User: The target is an exosome protein from a Euryarchaeota archaeon.

Target sequence: MRGLPHLQVADSPPLFEWASSPHRRRKPRFGNLLTLAGHQSTVGLHHITWRATASAVSNVDVLADALAWLIGDEDAVELDRTRSFHGPELTLVKASTSNKRQAARSFARLGEANLRQLMEEFDQRLDHQRVLHFRLSMDSLIEGNPKLVDSTEAGTVKGQAKFELYSGLPAEDQLRATFDEALELAARLHP

Starting minibinder: MRDILDFFRRIQERYPGDDAYFYLYVVESDGDRRRYYIIEVYNRDGELIYVDVFDEDDSFELR

Structure prediction before any mutation:
């Protein structure tokens, strides 16, 4: 063993499994800082969910395509049907993923302006279970331009992003790291 | 419950009162057996101009 934790650190969490035996290692001066930074950059969101309600006069297929684009997987879109008060059909459209990389890319599709607004409004939008809540204009999304709107706007798509936060580390730093990753991804999506 | 009624009042303030009809009701989903609130607004021509579905247990949907 070269005094470095085995490569399982790359395949599995490198938390405290790494045991520096006294005869080989010197306290790693850089490893602690890099380990903290690495952990934060790879585990930002637990999951993301997008939901919308389509009336009988809405184009459900177009809305489903928009959610498929947001989530990055057409097979993740689920439809459920109910009836409005006077009888015409309502369709509930949902797309969600617990794949962390897919969730991060989905969140980044909001784009820089929306992400910075959510970052500034974070305290108002994060619930006690670490889920960030926001809404997009359905019409603007269908045109390929995600736009944050108020919950009383007609025709919205609800977004819910569950943040992972580890105890023992400052919560604000972890949240900032997750937003920074999303901003980097968003910049690459827009050449 | 009170959060949905407060939100429903905000919806009533957003749309013309004399020319609009407001509905708040509860449905149960067959799939997960959860209860949902539905808010609908119709104009005087009978057209649906607002609809949304809210999970009973998630008050942050109402923010």
């Amino acid at each position: 063993m070269r005094g470095l934790p085995h490569l399982q650190v790359a395949d599995s969490p490198p938390l405290f499994e790494w045991a520096s035996s006294p005869h080989r290692r010197r306290k790693p001066r850089f490893g602690n800082l890099l380990t903290l930074a690495g952990h934060q950059s790879t585990v930002g969101l637990h999951h993301i969910t997008w939901r919308a309600t389509a009336s009988a006069v809405s184009n459900v297929d177009v809305l489903a395509d928009a959610l498929a684009w947001l989530i990055g997987d057409e097979d993740a879109v689920e439809l459920d049907r109910t009836r409005s008060f006077h009888g015409p059909e309502l369709t509930l459209v949902k797309a969600s993923t617990s794949n962390k990389r897919q969730a991060a890319r989905s969140f980044a599709r909001l784009g820089e302006a929306n992400l910075r607004q959510l970052m500034e409004e974070f305290d108002q939008r994060l619930d006690h279970q670490r889920v960030l809540h926001f809404r997009l204009s359905m019409d603007s999304l269908i045109e390929g331009n995600p736009k944050l709107v108020d919950s009383t706007e007609a025709g919205t798509v609800k977004g819910q992003a569950k943040f992972e936060l580890y105890s023992g580390l400052p919560a604000e730093d972890q949240l900032r790291a997750t937003f920074d990753e999303a901003l980097e991804l968003a910049a690459r999506l827009h050449p | 419950m009170r959060d949905i009624l407060d939100f429903f009042r905000r919806i009533q303030e957003r749309y013309p009162g004399d020319d609009a009809y407001f509905y708040l009701y509860v449905v149960e989903s067959d799939g997960d057996r959860r209860r949902y609130y539905i808010i609908e607004v119709y104009n005087r021509d009978g057209e649906l101009i607002y609809v949304d579905v809210f999970d009973e247990d998630d008050s942050f949907e109402l923010r």

Expert: All structures and outcomes here are computed, so any change in binding is a prediction rather than a measurement.

User: What does D55E + R63H do? The binder's Asp55 has no lasting contact, and its Arg63 backbone hydrogen-bonds to target Ser151.

Expert: Predicted binding is improved, and this variant becomes the running best. In a shifted pose, Glu55 forms salt bridges with target Arg51 and Lys94, while His63 rests against target Arg125 and His133. Glutamate's extra length probably brings its charge within reach, though either edit could contribute.

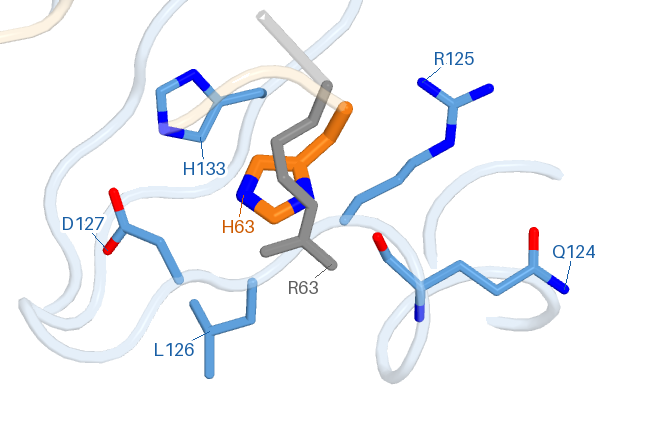
R63H, with the old binder overlaid on the new pose, shows the old side chain in gray, the new in orange, and target residues including Arg125 and His133 in blue. In every panel, a dashed line is a polar contact in that particular model; some don't hold up in repeat predictions, and the text doesn't count them.

User: And F7L + Y50F + H63F? Phe7 lies against target Ser151 and Thr152, Tyr50 hydrogen-bonds to the Ser151 backbone and covers the next three residues, and His63 meets Arg125 and His133.

Expert: This variant is inferior by the score. Leu7 only grazes the target, and Phe50, lacking a hydroxyl, loses the hydrogen bond. Phe63 adds contacts, including target Gln124, but these apparently cannot offset a looser hold on the Ser151 loop.

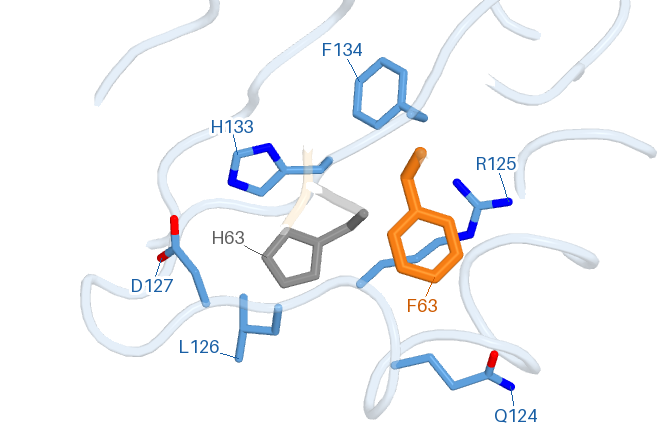
H63F is shown with target Gln124, Arg125 and His133.

User: What about R2Q + E55R? Arg2 brushes target Phe16 and Trp18, and Glu55 pairs with Arg51 and Lys94.

Expert: Predicted binding is greatly reduced, and no reliable pose emerges. Placing arginine opposite two positive target residues is the likely problem, although R2Q is not tested separately.

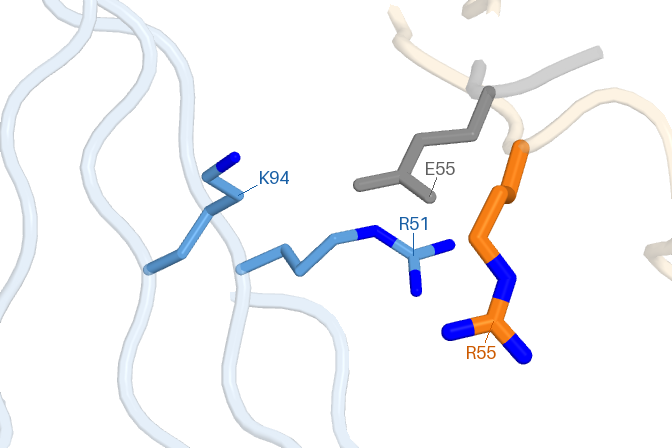
E55R is shown with target Arg51 and Lys94.

User: How does R14L + V27N + D30R fare? Arg14 touches target Thr152, Val27 skims Thr82, and Asp30 sits near the like-charged Asp80.

Expert: It is far inferior by the score. Reversing the charge near target Asp80 might seem helpful, but the complex is too uncertain to read contacts from, leaving the cause open.

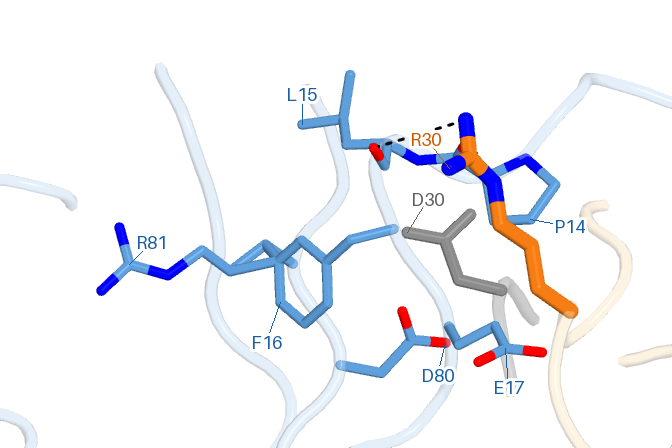
D30R is shown with target Asp80 and Arg81.

User: And R35L + E55K? Arg35 has no stable contact, while Glu55 bridges target Arg51 and Lys94.

Expert: These edits are predicted to impair binding severely. Leu35 also stays off the target. Lys55 hydrogen-bonds to target Gln160 but sits beside Arg51 with both salt bridges gone. As with arginine, attraction has probably become repulsion.

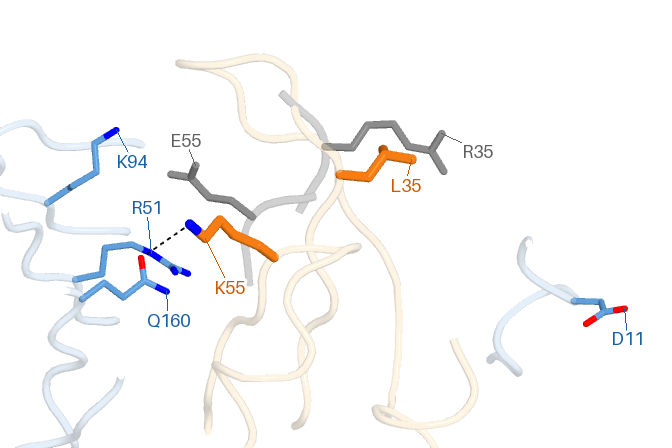
E55K and R35L are shown with target Arg51, Lys94 and Gln160.

User: What happens with R10K + G31Q? Arg10 leans on target Thr152, and Gly31 makes no regular contact.

Expert: Predicted binding is essentially unchanged, so the running best stays. Lys10 hardly reaches target Thr152, and Gln31 just brushes Asp80, suggesting that both positions are peripheral.

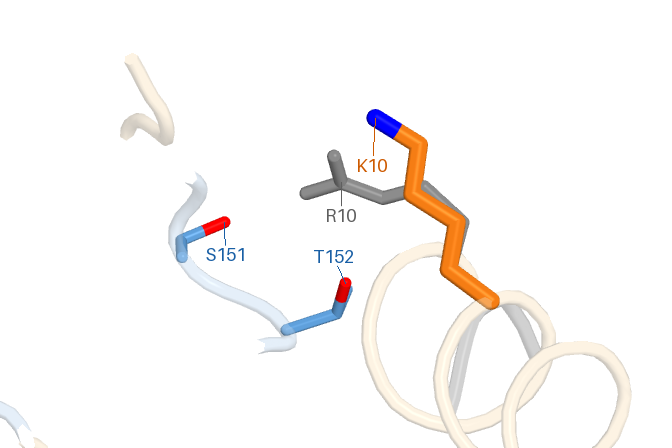
R10K is shown with target Ser151 and Thr152.

User: What about F7M + H63Y? Phe7 covers target Ser151 and Thr152, and His63 adjoins Arg125 and His133.

Expert: Predicted binding is reduced. Tyr63 adds contacts much as phenylalanine does, but Met7 leaves the target, and the binder's Tyr23 and Tyr25 lose interactions with target Phe85 as the pose moves. Both variants with a larger ring at 63 also remove Phe7, so the effects cannot be separated.

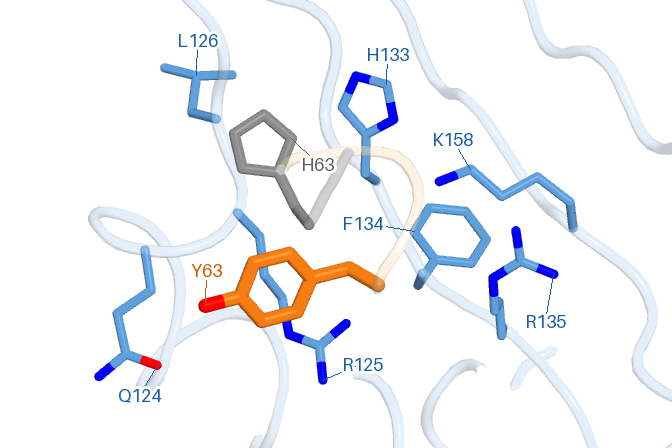
H63Y is shown with target Gln124, Arg125 and His133.

User: And F22Y + Y23F + Y50E? Phe22 grazes the target's N-terminal segment, Tyr23 touches Phe85 and hydrogen-bonds to His86, and Tyr50 lines the Ser151 loop.

Expert: Predicted binding is sharply reduced, with no trustworthy placement of the binder. Losing the Tyr23 hydroxyl could matter, as could swapping the Tyr50 ring for an acid near target Glu153.

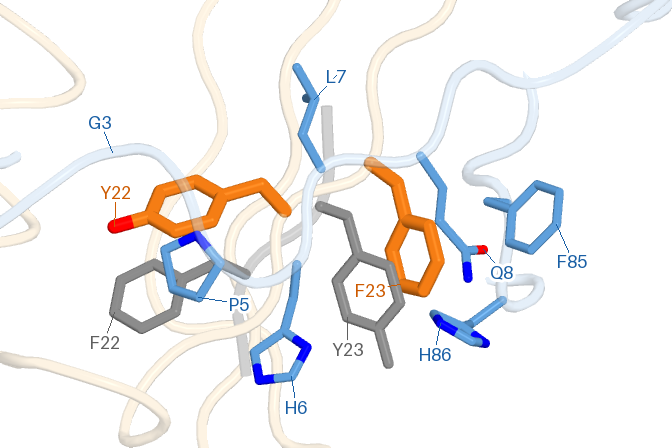
Y23F and F22Y are shown with target Pro5, Leu7, Phe85 and His86.

User: What does V53S + D58E do? Val53 contacts target Thr53 and Leu92, with a backbone hydrogen bond to Lys158, and Asp58 pairs with Arg51.

Expert: The pair is predicted to improve binding and joins the running best. Ser53 gives up target Leu92 but hydrogen-bonds to Thr53. Glu58 bridges both Arg51 and Lys158 and hydrogen-bonds to Gln160. The pose adjusts, and the binder's Asp30 forms a backbone hydrogen bond with target Arg81. A hydroxyl facing threonine and a longer acid among basic residues both plausibly help.

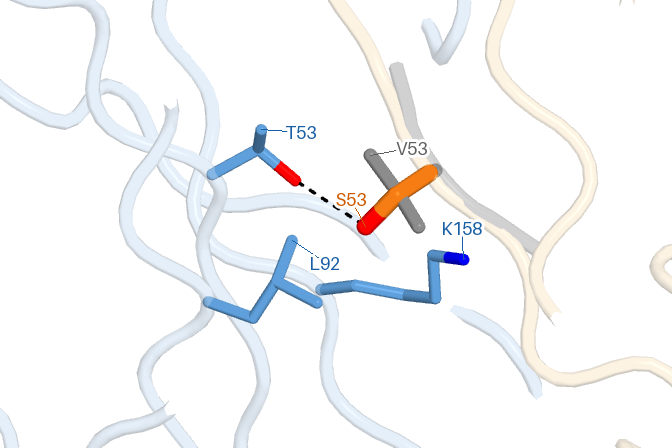
V53S is shown with target Thr53, Leu92 and Lys158.

User: How about I11M + E55P + E61L? Ile11 touches target Thr152, Glu55 bridges Arg51 and Lys94, and Glu61 pairs with Arg135 while contacting His133 and Ser151.

Expert: The variant is inferior by the score. Met11 keeps its contact, but neither Pro55 nor Leu61 can form salt bridges. Proline also removes a backbone NH and may distort the binder's strand.

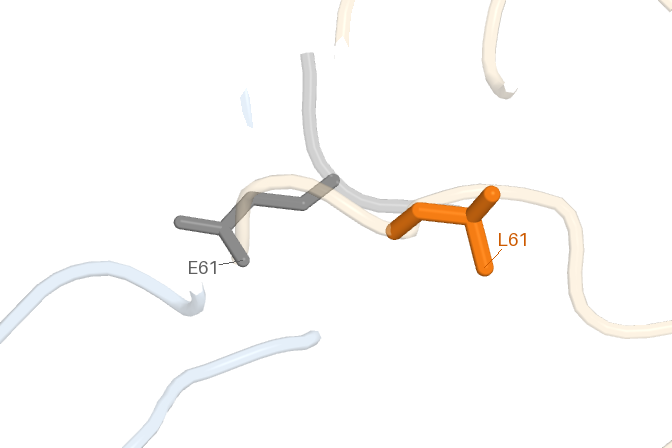
E61L is shown with the old binder overlaid on the new pose and no target residue near enough to draw.

User: And I11V + E28R + L48V? Ile11 rests on target Thr152, while Glu28 and Leu48 lightly touch Thr82 and Ser55, respectively.

Expert: Predicted binding is reduced. Val48 settles against target Ser55, but Val11 and Arg28 make no lasting contact. Valine may be too short to reach Thr152, which isoleucine and methionine both do.

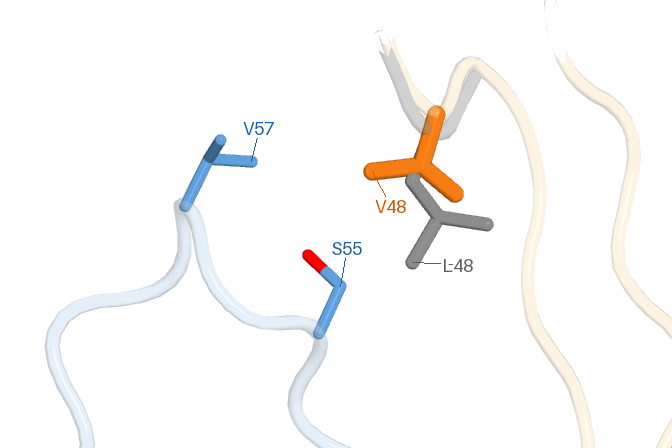
L48V is shown with target Ser55 and Val57, the old binder overlaid on the new pose.

User: What about G31R + E55D + F60L? The Gly31 and Phe60 backbones hydrogen-bond to target Asp80 and His133, respectively, and Glu55 bridges Arg51 and Lys94.

Expert: These edits are predicted to impair binding. Arg31 touches target Asp80 without the backbone bond, Leu60 disengages, and the binder's Asp30 loses target Arg81. Asp55 keeps Arg51 but misses Lys94, again suggesting that length matters alongside charge.

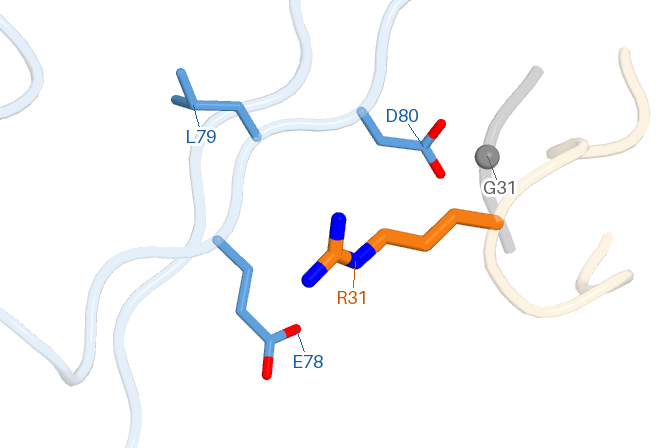
G31R is shown with target Glu78, Leu79 and Asp80.

User: And R14N + E40Q + F60I? Arg14 meets target Thr152, Glu40 lies against Ser84 and Phe85 and hydrogen-bonds to the latter's backbone, and Phe60 bonds to His133.

Expert: This one is inferior by the score. Asn14 gains hydrogen bonds to target Thr152, but Ile60 loses contact, and Gln40 trades its hold on Ser84 and Phe85 for a bond to the His86 backbone. That target loop may prefer glutamate.

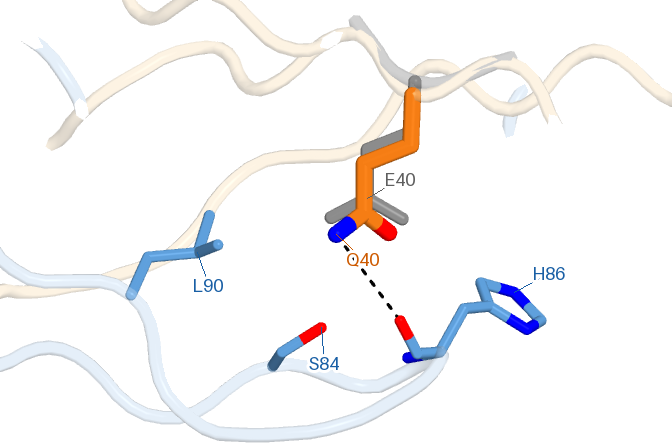
E40Q is shown with target Ser84, His86 and Leu90, the old binder overlaid on the new pose.

User: What about D30S + E40Q? Asp30 touches target Arg81 and pairs with it backbone to backbone, and Glu40 holds Ser84 and Phe85.

Expert: Predicted binding is reduced here too. Ser30 scarcely meets target Arg81. Gln40 hydrogen-bonds to Ser84 and the Phe85 backbone but loses the close packing, and the binder's Glu55 loses its salt bridge to target Arg51. A charged carboxylate may accept the loop's hydrogen bond better than an amide, though E40Q never appears alone.

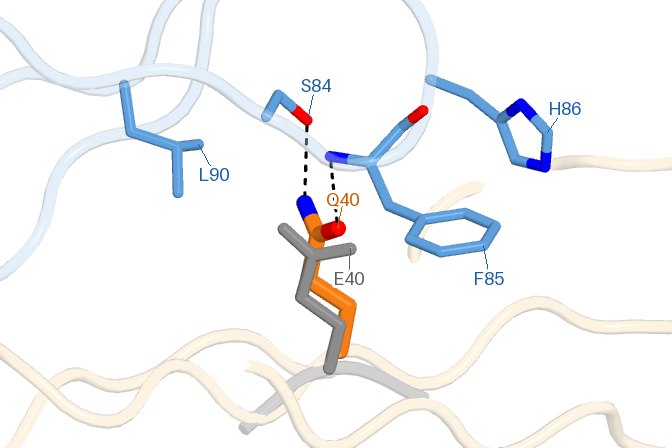
E40Q is shown with target Ser84, Phe85 and His86.

User: How does Y25H + S59N fare? Tyr25 touches target Phe85 and hydrogen-bonds to its backbone, while Ser59 bonds to Asp127, Gln129 and Gln160 and touches Val131.

Expert: Predicted binding is about the same, and neither edit is kept. His25 fits against target Ser84 and Phe85 without the hydrogen bond, and Asn59 retains only Asp127. New contacts from the binder's Leu62 may offset salt bridges lost by its Glu55 and Glu58.

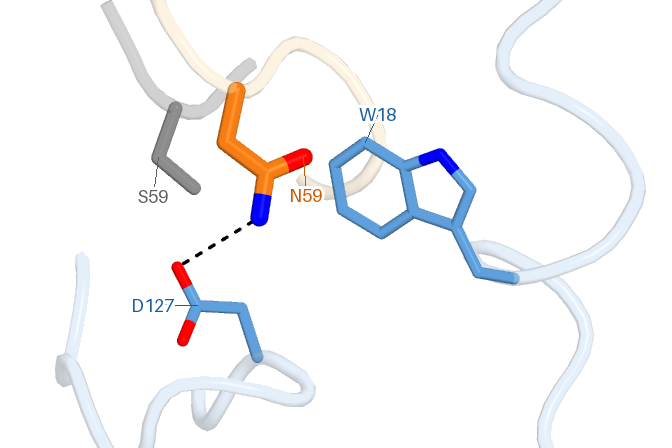
S59N is shown with target Trp18 and Asp127, the old binder overlaid on the new pose.

User: And Y25H + V27S + E61S? Tyr25 holds target Phe85, Val27 rests on Thr82, and Glu61 engages Arg135, His133 and Ser151.

Expert: This variant is superior by the score and becomes the running best. His25 contacts target Ser84 and Phe85, now with the backbone hydrogen bond. Ser27 hydrogen-bonds to Thr82 and the Arg83 backbone, while Ser61 keeps only His133. Serine's hydroxyl at 27 plausibly suits this polar strand edge, but its contribution is not isolated.

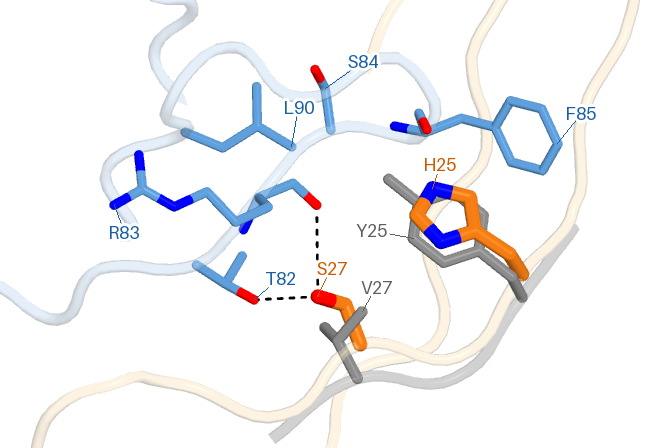
Y25H and V27S are shown with target Thr82, Arg83, Ser84 and Phe85.

User: What does E28K + S59N + F60V do? The Glu28 backbone bonds to target Thr82, Ser59 contacts Gln129 and Val131, and Phe60 skims Asp127 and His133.

Expert: It leaves predicted binding roughly unchanged and is not carried forward. Lys28 preserves the backbone bond, which needs no particular side chain. Asn59 hydrogen-bonds to target Asp127 and Gln129, and Val60 loses what was only a marginal contact.

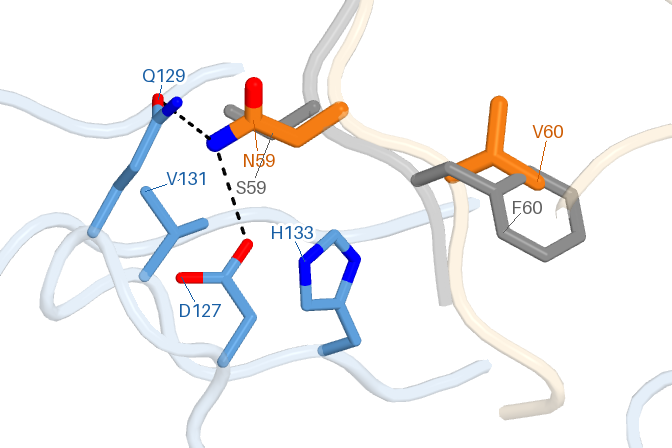
S59N and F60V are shown with target Asp127, Gln129, Val131 and His133.

User: And E40L + L62I? Glu40 holds target Ser84 and Phe85, and the Leu62 backbone bonds to Ser151.

Expert: The edits are predicted to impair binding. Leu40 merely grazes target Gly87 and Pro88, and Ile62 loses its hydrogen bond. The binder's Tyr23 and Tyr42 also slip off target Phe85 and His86, respectively. Leucine's side chain cannot hydrogen-bond, which fits the idea that Glu40 anchors this loop.

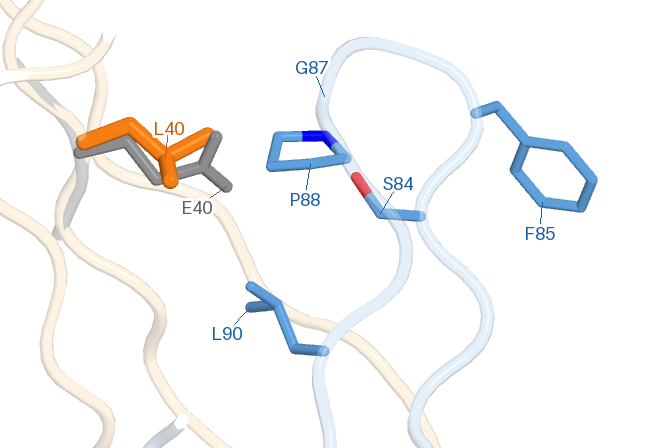
E40L is shown with target Ser84, Phe85, Gly87 and Pro88.

User: Which design is best overall, and what does this target want?

Expert: The best carries Y25H + V27S + V53S + D55E + D58E + E61S + R63H. Its predicted binding is greatly improved over the start, with a confidently modelled interface.

Final sequence: MRDILDFFRRIQERYPGDDAYFYLHVSESDGDRRRYYIIEVYNRDGELIYVDSFEEDESFSLH

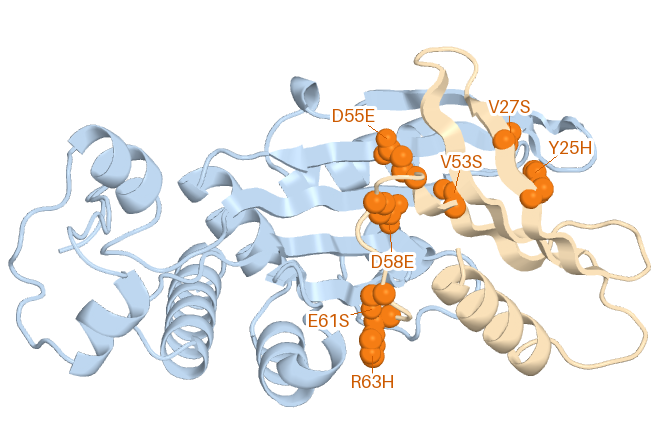
The whole final complex shows the target in pale blue, the binder in pale orange, and side chains differing from the start as orange spheres.

The predictions favor long acidic side chains at binder positions 55 and 58, facing target Arg51, Lys94 and Lys158. They favor small hydroxyl-bearing residues at 27 and 53, opposite target Thr82 and Thr53. Around target Ser84 to His86, they favor Glu40 flanked by the rings of Tyr23, His25 and Tyr42. The target's Ser151 to Ala154 loop appears to suit the bulky Phe7, Ile11 and Tyr50, while the binder's His63 fits beside target Arg125 and His133. Binder positions 10 and 59 seem tolerant of similar residues.

Because edits come in groups, each preference is an inference. The predictions argue against replacing Glu40, trimming the side chains at 7, 11 and 50, or disturbing the backbone pairing of Asp30 with target Arg81, and most strongly against a positive charge at binder position 55.